# Nanobody design against an archaeal ParE toxin

The target is the ParE toxin of an archaeal parDE type II toxin-antitoxin system.

Target sequence: MLLNIMYEIRSIPLFDDVFSKIIPLNKQDDFKRRILKLSENPYAGKPLGYKYLREIKLDKFRVYYMVFDKEVIVLLITVSDKKTQKKTIDFIKQNTHLFKEIVKNINNKGVM

Starting nanobody, numbered sequentially along the chain: QVQLVESGGGLAQAGGSLRLSCAASGRTDSTYVTAWFRQPPGKEREFVAAGIWLFDVTYYADSVKGRFTISRDNAKNTVYLQMNSLKPEDTAVYYCAASKSIDFEKSSDYAYWGQGTQVTVSS

In silico complex, binder last:
């Protein structure tokens, strides 16, 4: 029997702001619980051209995240609906270097 | 490849209002953030407000929150800063900036800058 590694779920301010804006209040707690399952299974989402860049579908919405195996972190990037999905994926792909740097800085804050 | 032109600066009384405009031209489809910075006399340039328009989210420095509003007219490729309840402390050169990055608070994150427009608020 192999124990699963538990990933820490972290978010950037963009994720928090978009989530609160577009996800109906009465669904937010349920969606947060479903997102937290990524802690046990970070690769459950659909890959978006890279193994580490994934989306999960929550009803009609998509949550975009990156998996960092070395740091044992899932970084929540943003949310979209169907209408803005393609533009959102393009945006994330053009900014992957920034998200990698954010995770690097998280580790640095914990050491000193 | 992106040109930014500010307008709308000038002299205002304390408690008054001004609206700044930032007209963008060139290859604007790859700039995700538009922001306003300001440089008060004798001080370093500081963040005022930003918009990440793909997601329709906006951010404000604490000192202007509730008084200033950033907005965009997509048809005109123009970003505005509506400044209400102006204070003498708002006196500064205001700069429009655009970035390909979502990091928006540091001036070093921005690749494109306008020329600046002077705002002066008298007592």
């Amino acid at each position: 029997m192999l124990l699963n590694i538990m990933y820490e779920i972290r978010s950037i301010p963009l994720f928090d702001d978009v989530f609160s804006k577009i996800i109906p209040l009465n669904k937010q707690d349920d969606f947060k619980r479903r997102i937290l399952k990524l802690s046990e299974n970070p690769y459950a989402g659909k890959p978006l051209g890279y193994k580490y860049l994934r989306e999960i579908k929550l009803d009609k919405f998509r949550v975009y995240y990156m998996v960092f195996d070395k740091e044992v972190i899932v970084l929540l990037i943003t949310v979209s609906d169907k209408k803005t999905q393609k533009k959102t994926i393009d945006f994330i792909k053009q900014n992957t270097h920034l998200f990698k740097e954010i995770v690097k800085n998280i580790n640095n804050k914990g050491v000193m | 490849q992106v040109q930014l032109v500010e307008s709308g600066g000038g002299l205002a009384q304390a408690g008054g209002s001004l609206r700044l405009s930032c007209a963008a031209s060139g290859r604007t489809d790859s700039t995700y953030v538009t922001a306003w910075f300001r440089q008060p006399p004798g001080k370093e340039r500081e963040f005022v407000a930003a918009g990440i328009w793909l997601f329709d989210v906006t951010y404000y420095a604490d000192s202007v929150k509730g008084r200033f509003t950033i907005s965009r007219d997509n048809a005109k490729n123009t970003v505005y800063l509506q400044m209400n309840s102006l204070k003498p402390e708002d006196t500064a050169v205001y700069y429009c900036a655009a970035s390909k990055s979502i990091d928006f608070e540091k001036s070093s994150d921005y690749a494109y800058w306008g020329q600046g427009t002077q705002v002066t608020v008298s007592s």

All structures and binding effects here are computed predictions, not measurements.

## Round 1: Y32N + L54F

Y32N + L54F gives a predicted loss against the starting nanobody, which remains the parent sequence. The edits shrink a CDR1 aromatic and enlarge a CDR2 leucine. Neither design can be placed reliably on the target, so contacts cannot explain the difference.

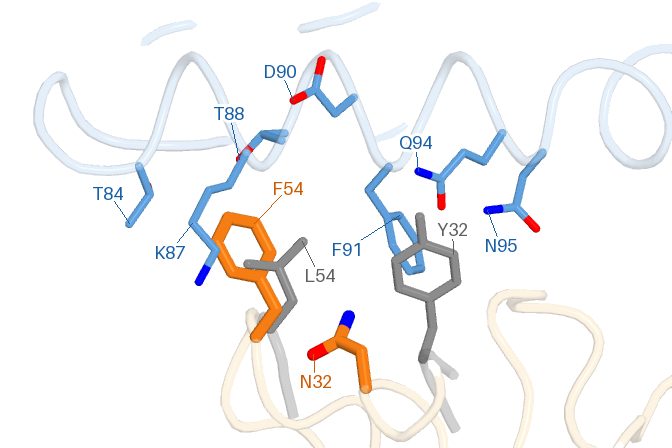
Y32N + L54F near target K87, F91 and Q94, with old side chains gray, new ones orange and target residues blue. Only one of the repeated predictions is pictured each time, with dashes for its possible hydrogen bonds; the text follows the consensus of the predictions, so the two can differ.

## Round 2: V57I + Y59I

With V57I + Y59I, computed binding goes down. CDR2 becomes more aliphatic and loses a hydroxyl, but its position on the target stays uncertain.

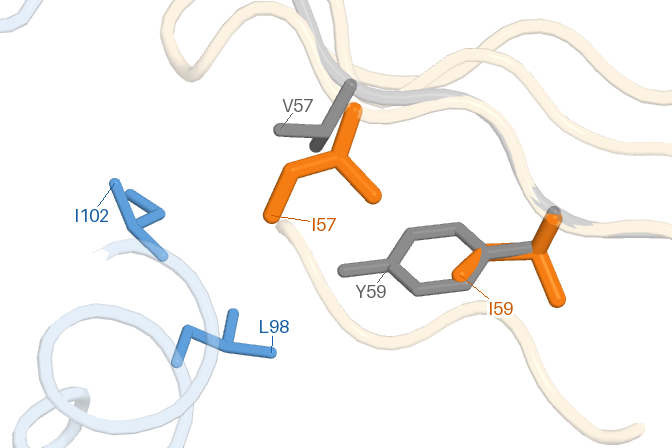
V57I + Y59I near target L98 and I102, with the parent overlaid on the new pose.

## Round 3: V57S + Y59L

V57S + Y59L also reduces predicted binding. The same CDR2 positions now hold a small polar residue and a leucine, again without a dependable pose to interpret.

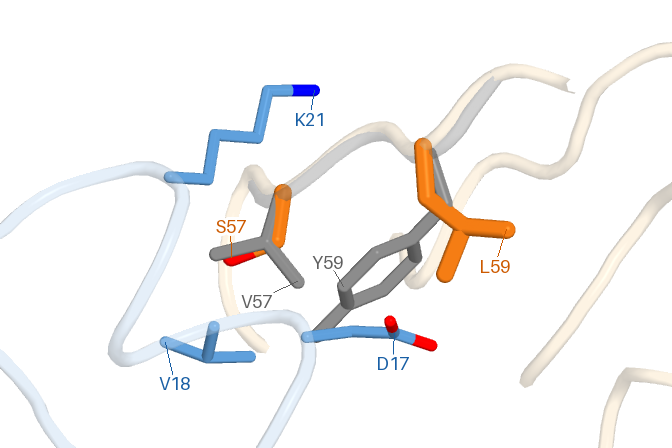
V57S + Y59L near target D17, V18 and K21, with the parent overlaid on the new pose.

## Round 4: F55L + D56E

For F55L + D56E, the predicted effect is negative. CDR2 gives up an aromatic ring and lengthens an acidic side chain, and the binding mode remains unresolved.

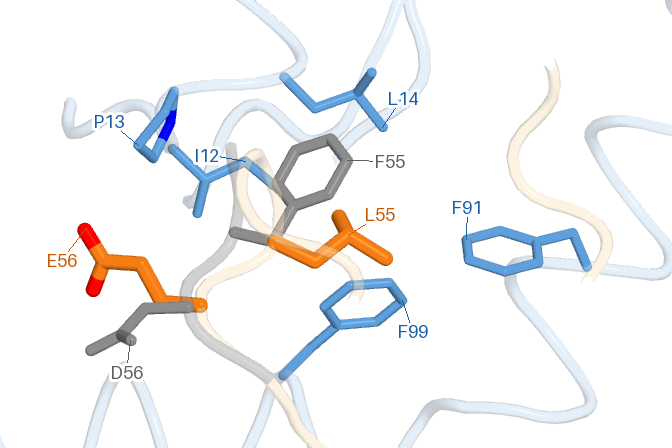
F55L + D56E near target L14, F91 and F99, with the parent overlaid on the new pose.

## Round 5: F55L + Y59E

F55L + Y59E makes the modelled interaction weaker. It strips both rings from these CDR2 positions and adds a negative charge, with no trustworthy contacts to show what matters. The starting nanobody is still the parent sequence.

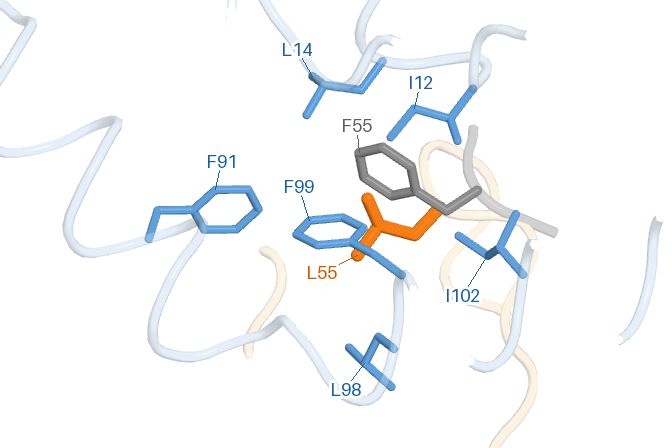
F55L near target L14, F91 and L98, with the parent overlaid on the new pose.

## Round 6: T34M + I102P

T34M + I102P brings a predicted gain and becomes the parent sequence. A well-defined pose now appears, with the nanobody's P102, in CDR3, resting against target F91, N95 and L98. M34, in CDR1, makes no consistent target contact.

Proline offers a compact nonpolar ring and restricts the backbone, which may hold CDR3 in a shape suited to this helical surface. Methionine could help from within the nanobody, so neither edit can take sole credit.

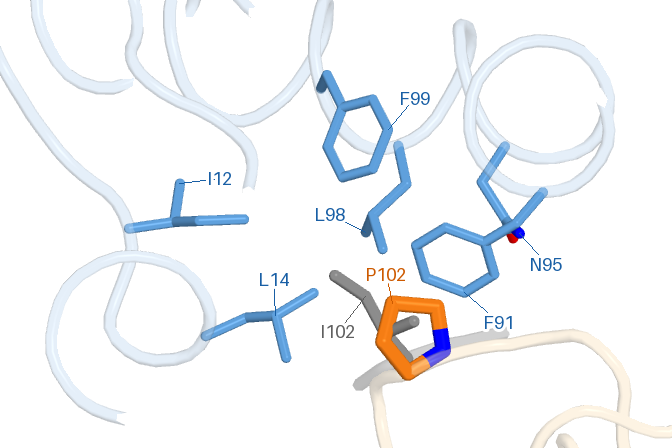
I102P near target F91, N95 and L98.

## Round 7: Y32L + F55D

Y32L + F55D causes a large predicted loss. In the parent sequence, Y32 lies against target F91 and Q94 and hydrogen bonds to Q94, while F55 nestles among target L14, V18, T78, T88 and F91.

The variant has no reliable pose. Leucine cannot make the side-chain hydrogen bond, and aspartate is probably costly to bury in the largely nonpolar F55 site.

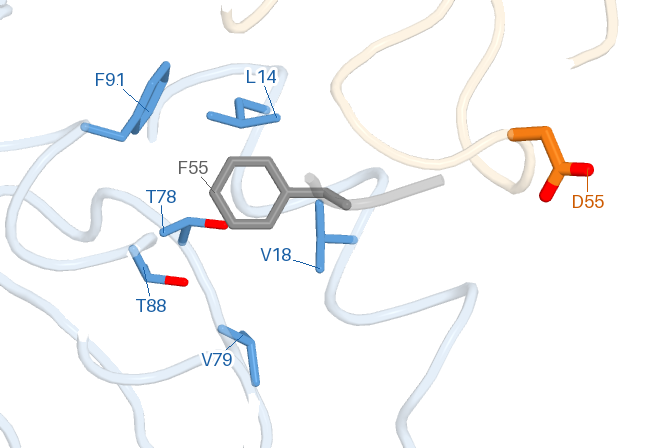
F55D near target L14, V18, T78, T88 and F91, overlaid on the parent's pose.

## Round 8: V57H + K100S

After V57H + K100S, computed binding goes down sharply and the pose becomes uncertain. The parent's V57 touches target D17 and V18, and its K100 forms a backbone hydrogen bond with target N95.

Histidine may fit poorly in the valine's space. Serine can in principle keep a backbone bond, so any harm at position 100 could be indirect, through loop shape or charge.

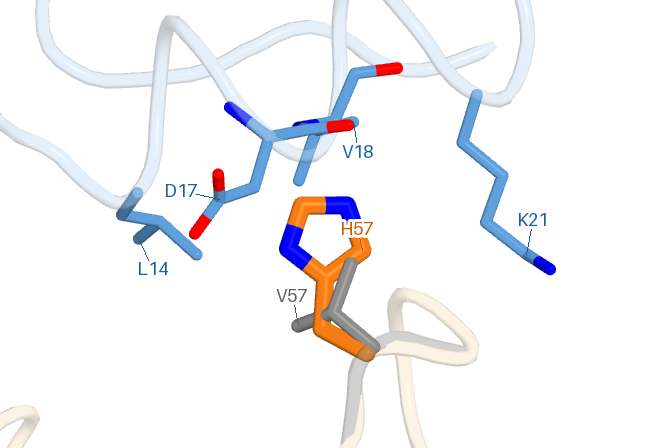
V57H near target D17, V18 and K21, overlaid on the parent's pose.

## Round 9: Y32F + D56N

Predicted binding is reduced by Y32F + D56N, and the nanobody no longer docks convincingly. Phenylalanine keeps the ring that meets target F91 but lacks the hydroxyl for bonding to Q94.

The parent's D56 leans against target K21 and shares a backbone hydrogen bond with it. Asparagine removes a negative charge beside that lysine, so either of these conservative edits could be responsible.

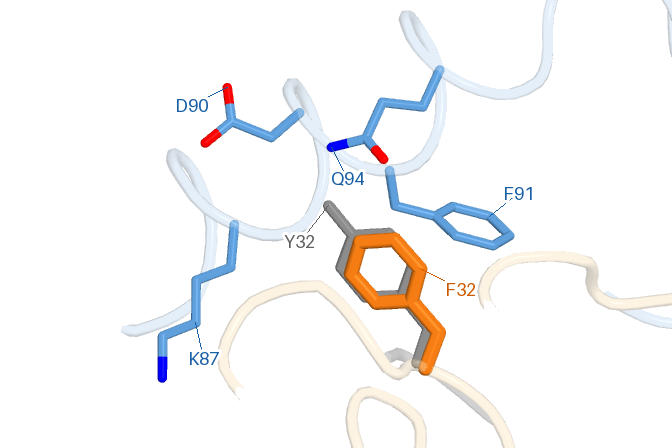
Y32F near target K87, D90, F91 and Q94.

## Round 10: L54Q + P102Q

L54Q + P102Q has a strongly negative predicted effect, leaving no settled pose. In the parent sequence, both L54 and P102 contact target F91, with L54 also reaching K87 and P102 reaching N95 and L98. Flexible, polar glutamines are probably poor substitutes around this aromatic ring.

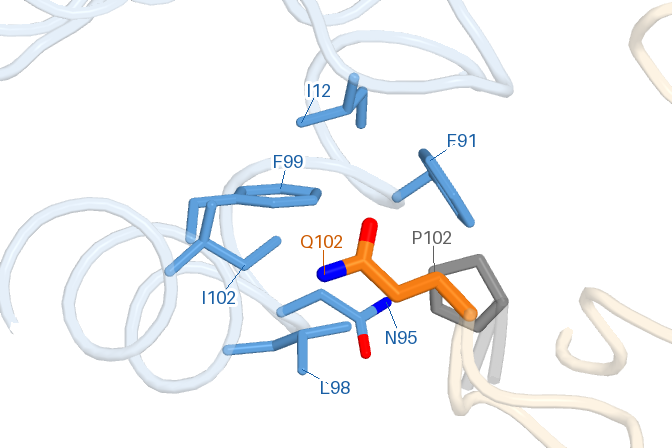
P102Q near target F91, N95 and L98, overlaid on the parent's pose.

## Round 11: Y32R + L54I

With Y32R + L54I, the modelled interaction gets much weaker and its geometry is unclear. Arginine replaces the ring against target F91 and Q94 with a positive charge near K87. Isoleucine stays hydrophobic but branches closer to the backbone, which may spoil the leucine's fit against K87 and F91.

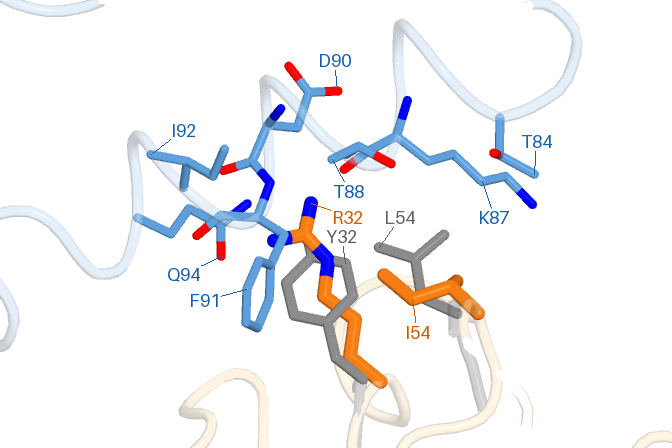
Y32R + L54I near target K87, F91 and Q94, overlaid on the parent's pose.

## Round 12: V33T + D103Y

V33T + D103Y yields a large predicted gain, and both edits enter the parent sequence. In CDR3, D103 has no steady target contact, whereas Y103 lies against target L98. CDR1 position 33 makes no lasting contact as either valine or threonine.

Replacing a charge with an aromatic ring beside a hydrophobic patch is a plausible explanation, though it is not tested alone. The gain comes even as the nanobody's P102 loses contact with L98 and its D56 stops resting against K21.

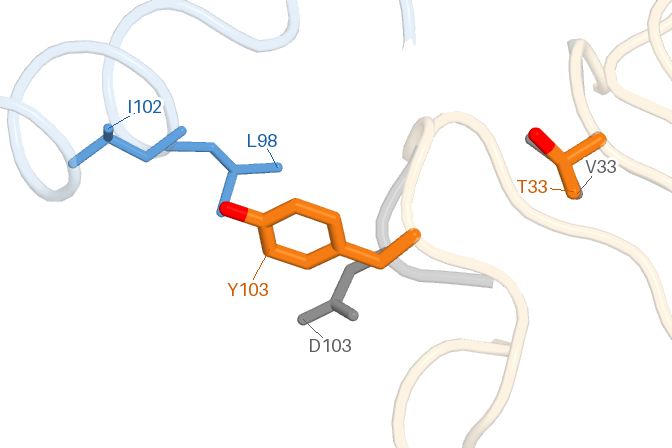
V33T + D103Y, with target L98 and I102.

## Round 13: Y59F + S101T

Y59F + S101T greatly reduces predicted binding, and the pose is no longer dependable. The parent's Y59 touches target D17 and hydrogen bonds to it, a bond that phenylalanine's bare ring cannot make. S101 only grazes target N95 and L98, but threonine's extra methyl might crowd them or disturb the loop.

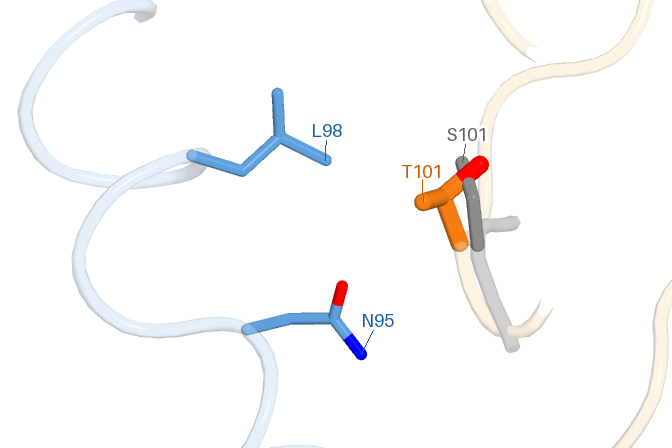
S101T near target N95 and L98.

## Round 14: F104Y + K106R

Predicted binding is improved by F104Y + K106R, and the pair is carried forward into the parent sequence. These CDR3 edits add a hydroxyl and exchange one positive side chain for another. Neither position consistently touches the target before or after, so direct contacts do not explain the gain.

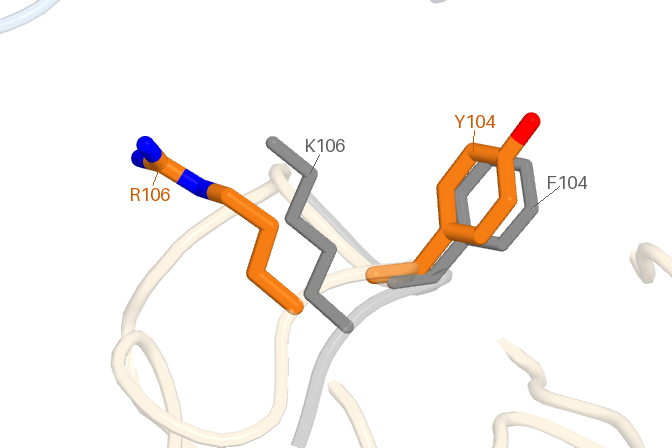
F104Y + K106R, with no target residue close enough to draw.

## Round 15: L54T + D56P

L54T + D56P produces a large predicted loss, with no credible placement on the target. Threonine offers less nonpolar surface to target K87 and F91 than leucine does. Proline may reshape CDR2 and disrupt the backbone hydrogen bond between position 56 and target K21.

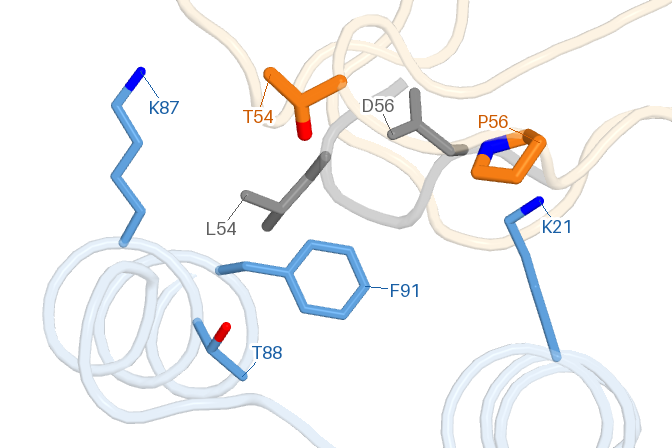
L54T + D56P near target K21, K87 and F91, overlaid on the parent's pose.

## Round 16: D56S + Y59R

For D56S + Y59R, computed binding falls steeply, although the pose stays well defined. S56 keeps the backbone hydrogen bond to target K21 and also rests against it. R59 forms a salt bridge with target D17 in place of the tyrosine's hydrogen bond and packing.

Elsewhere, the nanobody's K100 gains a hydrogen bond to Q94 and its Y104 gains one to D17, but Y32 loses its contact with F91 and its bond to Q94. The new polar contacts apparently do not make up for what the tyrosines provided.

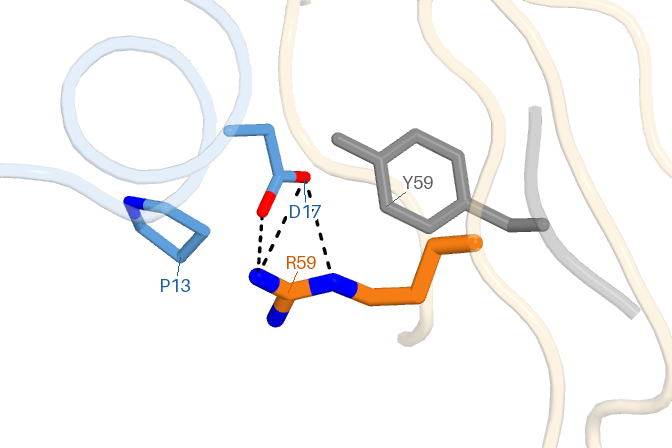
Y59R near target P13 and D17.

## Round 17: F55D + S101Q

The predicted effect of F55D + S101Q is strongly negative, and the pose is again uncertain. As in round 7, a carboxylate replaces the ring among target L14, V18, T78, T88 and F91, which makes F55D a likely contributor. Glutamine also adds bulk where S101 just brushes target N95 and L98.

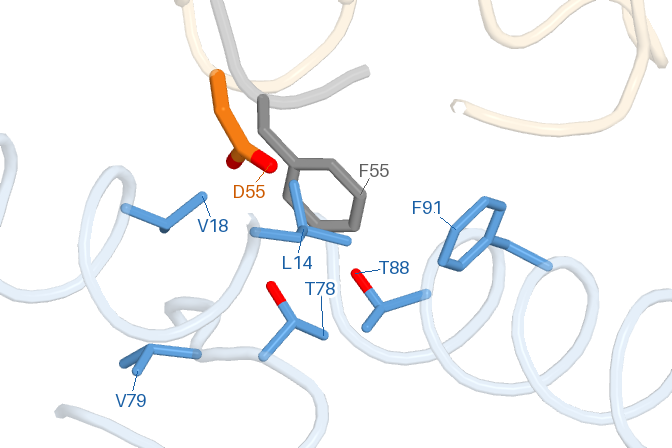
F55D near target L14, V18, T78, T88 and F91, overlaid on the parent's pose.

## Round 18: P102K + Y103P

P102K + Y103P leaves the modelled interaction far weaker, without a reliable pose. In the current parent sequence, P102 contacts target F91, N95, L98 and F99, while Y103 covers L98 and the target's I102. The edits put a charge against this hydrophobic patch, remove an aromatic ring and move the proline's backbone constraint, any of which could hurt.

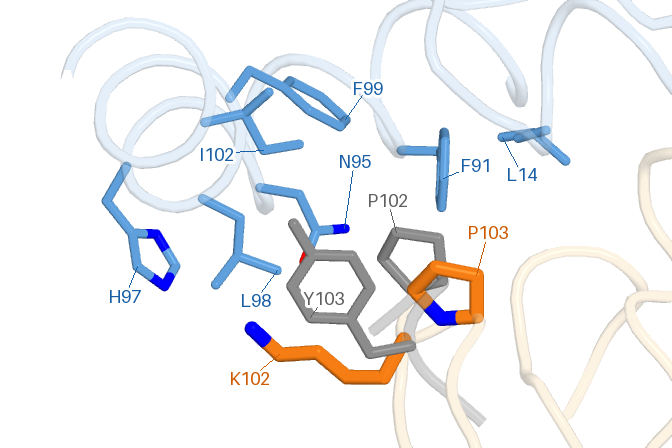
P102K + Y103P near target F91, L98, F99 and I102, overlaid on the parent's pose.

## The final design and what the target favors

The best design is the one from round 14, carrying V33T + T34M + I102P + D103Y + F104Y + K106R. Its predicted binding is far better than that of the starting nanobody, and its interface is modelled with confidence.

Final sequence: QVQLVESGGGLAQAGGSLRLSCAASGRTDSTYTMAWFRQPPGKEREFVAAGIWLFDVTYYADSVKGRFTISRDNAKNTVYLQMNSLKPEDTAVYYCAASKSPYYERSSDYAYWGQGTQVTVSS

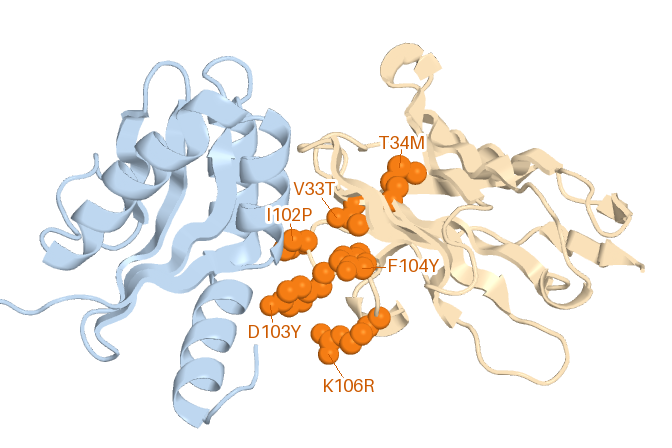
The final complex, with the target pale blue, the nanobody pale orange and side chains that differ from the start as orange spheres.

The predictions favor nonpolar coverage of a mostly helical surface centered on target F91. Around that ring, the nanobody places Y32, L54, F55 and P102, with the aromatic F55 also reaching L14, V18, T78 and T88. A compact proline at 102 followed by a tyrosine at 103 extends the coverage across target L98, F99 and I102.

At the polar edges, the favored residues are tyrosines, which both pack and hydrogen bond: Y32 with target Q94 and Y59 with target D17. A small V57 sits against D17, and backbone hydrogen bonds link D56 to target K21 and K100 to target N95. M34, T33, Y104 and R106 arrive in favorable pairs but have no steady contacts.

Because every edit is tested in a pair, these preferences remain inferences. The predictions argue against charged or polar replacements at nanobody positions 54, 55 and 102, removing the hydroxyl at 32 or 59, and adding bulk at 57 or 101. They also caution against giving up a tyrosine's contacts for a salt bridge.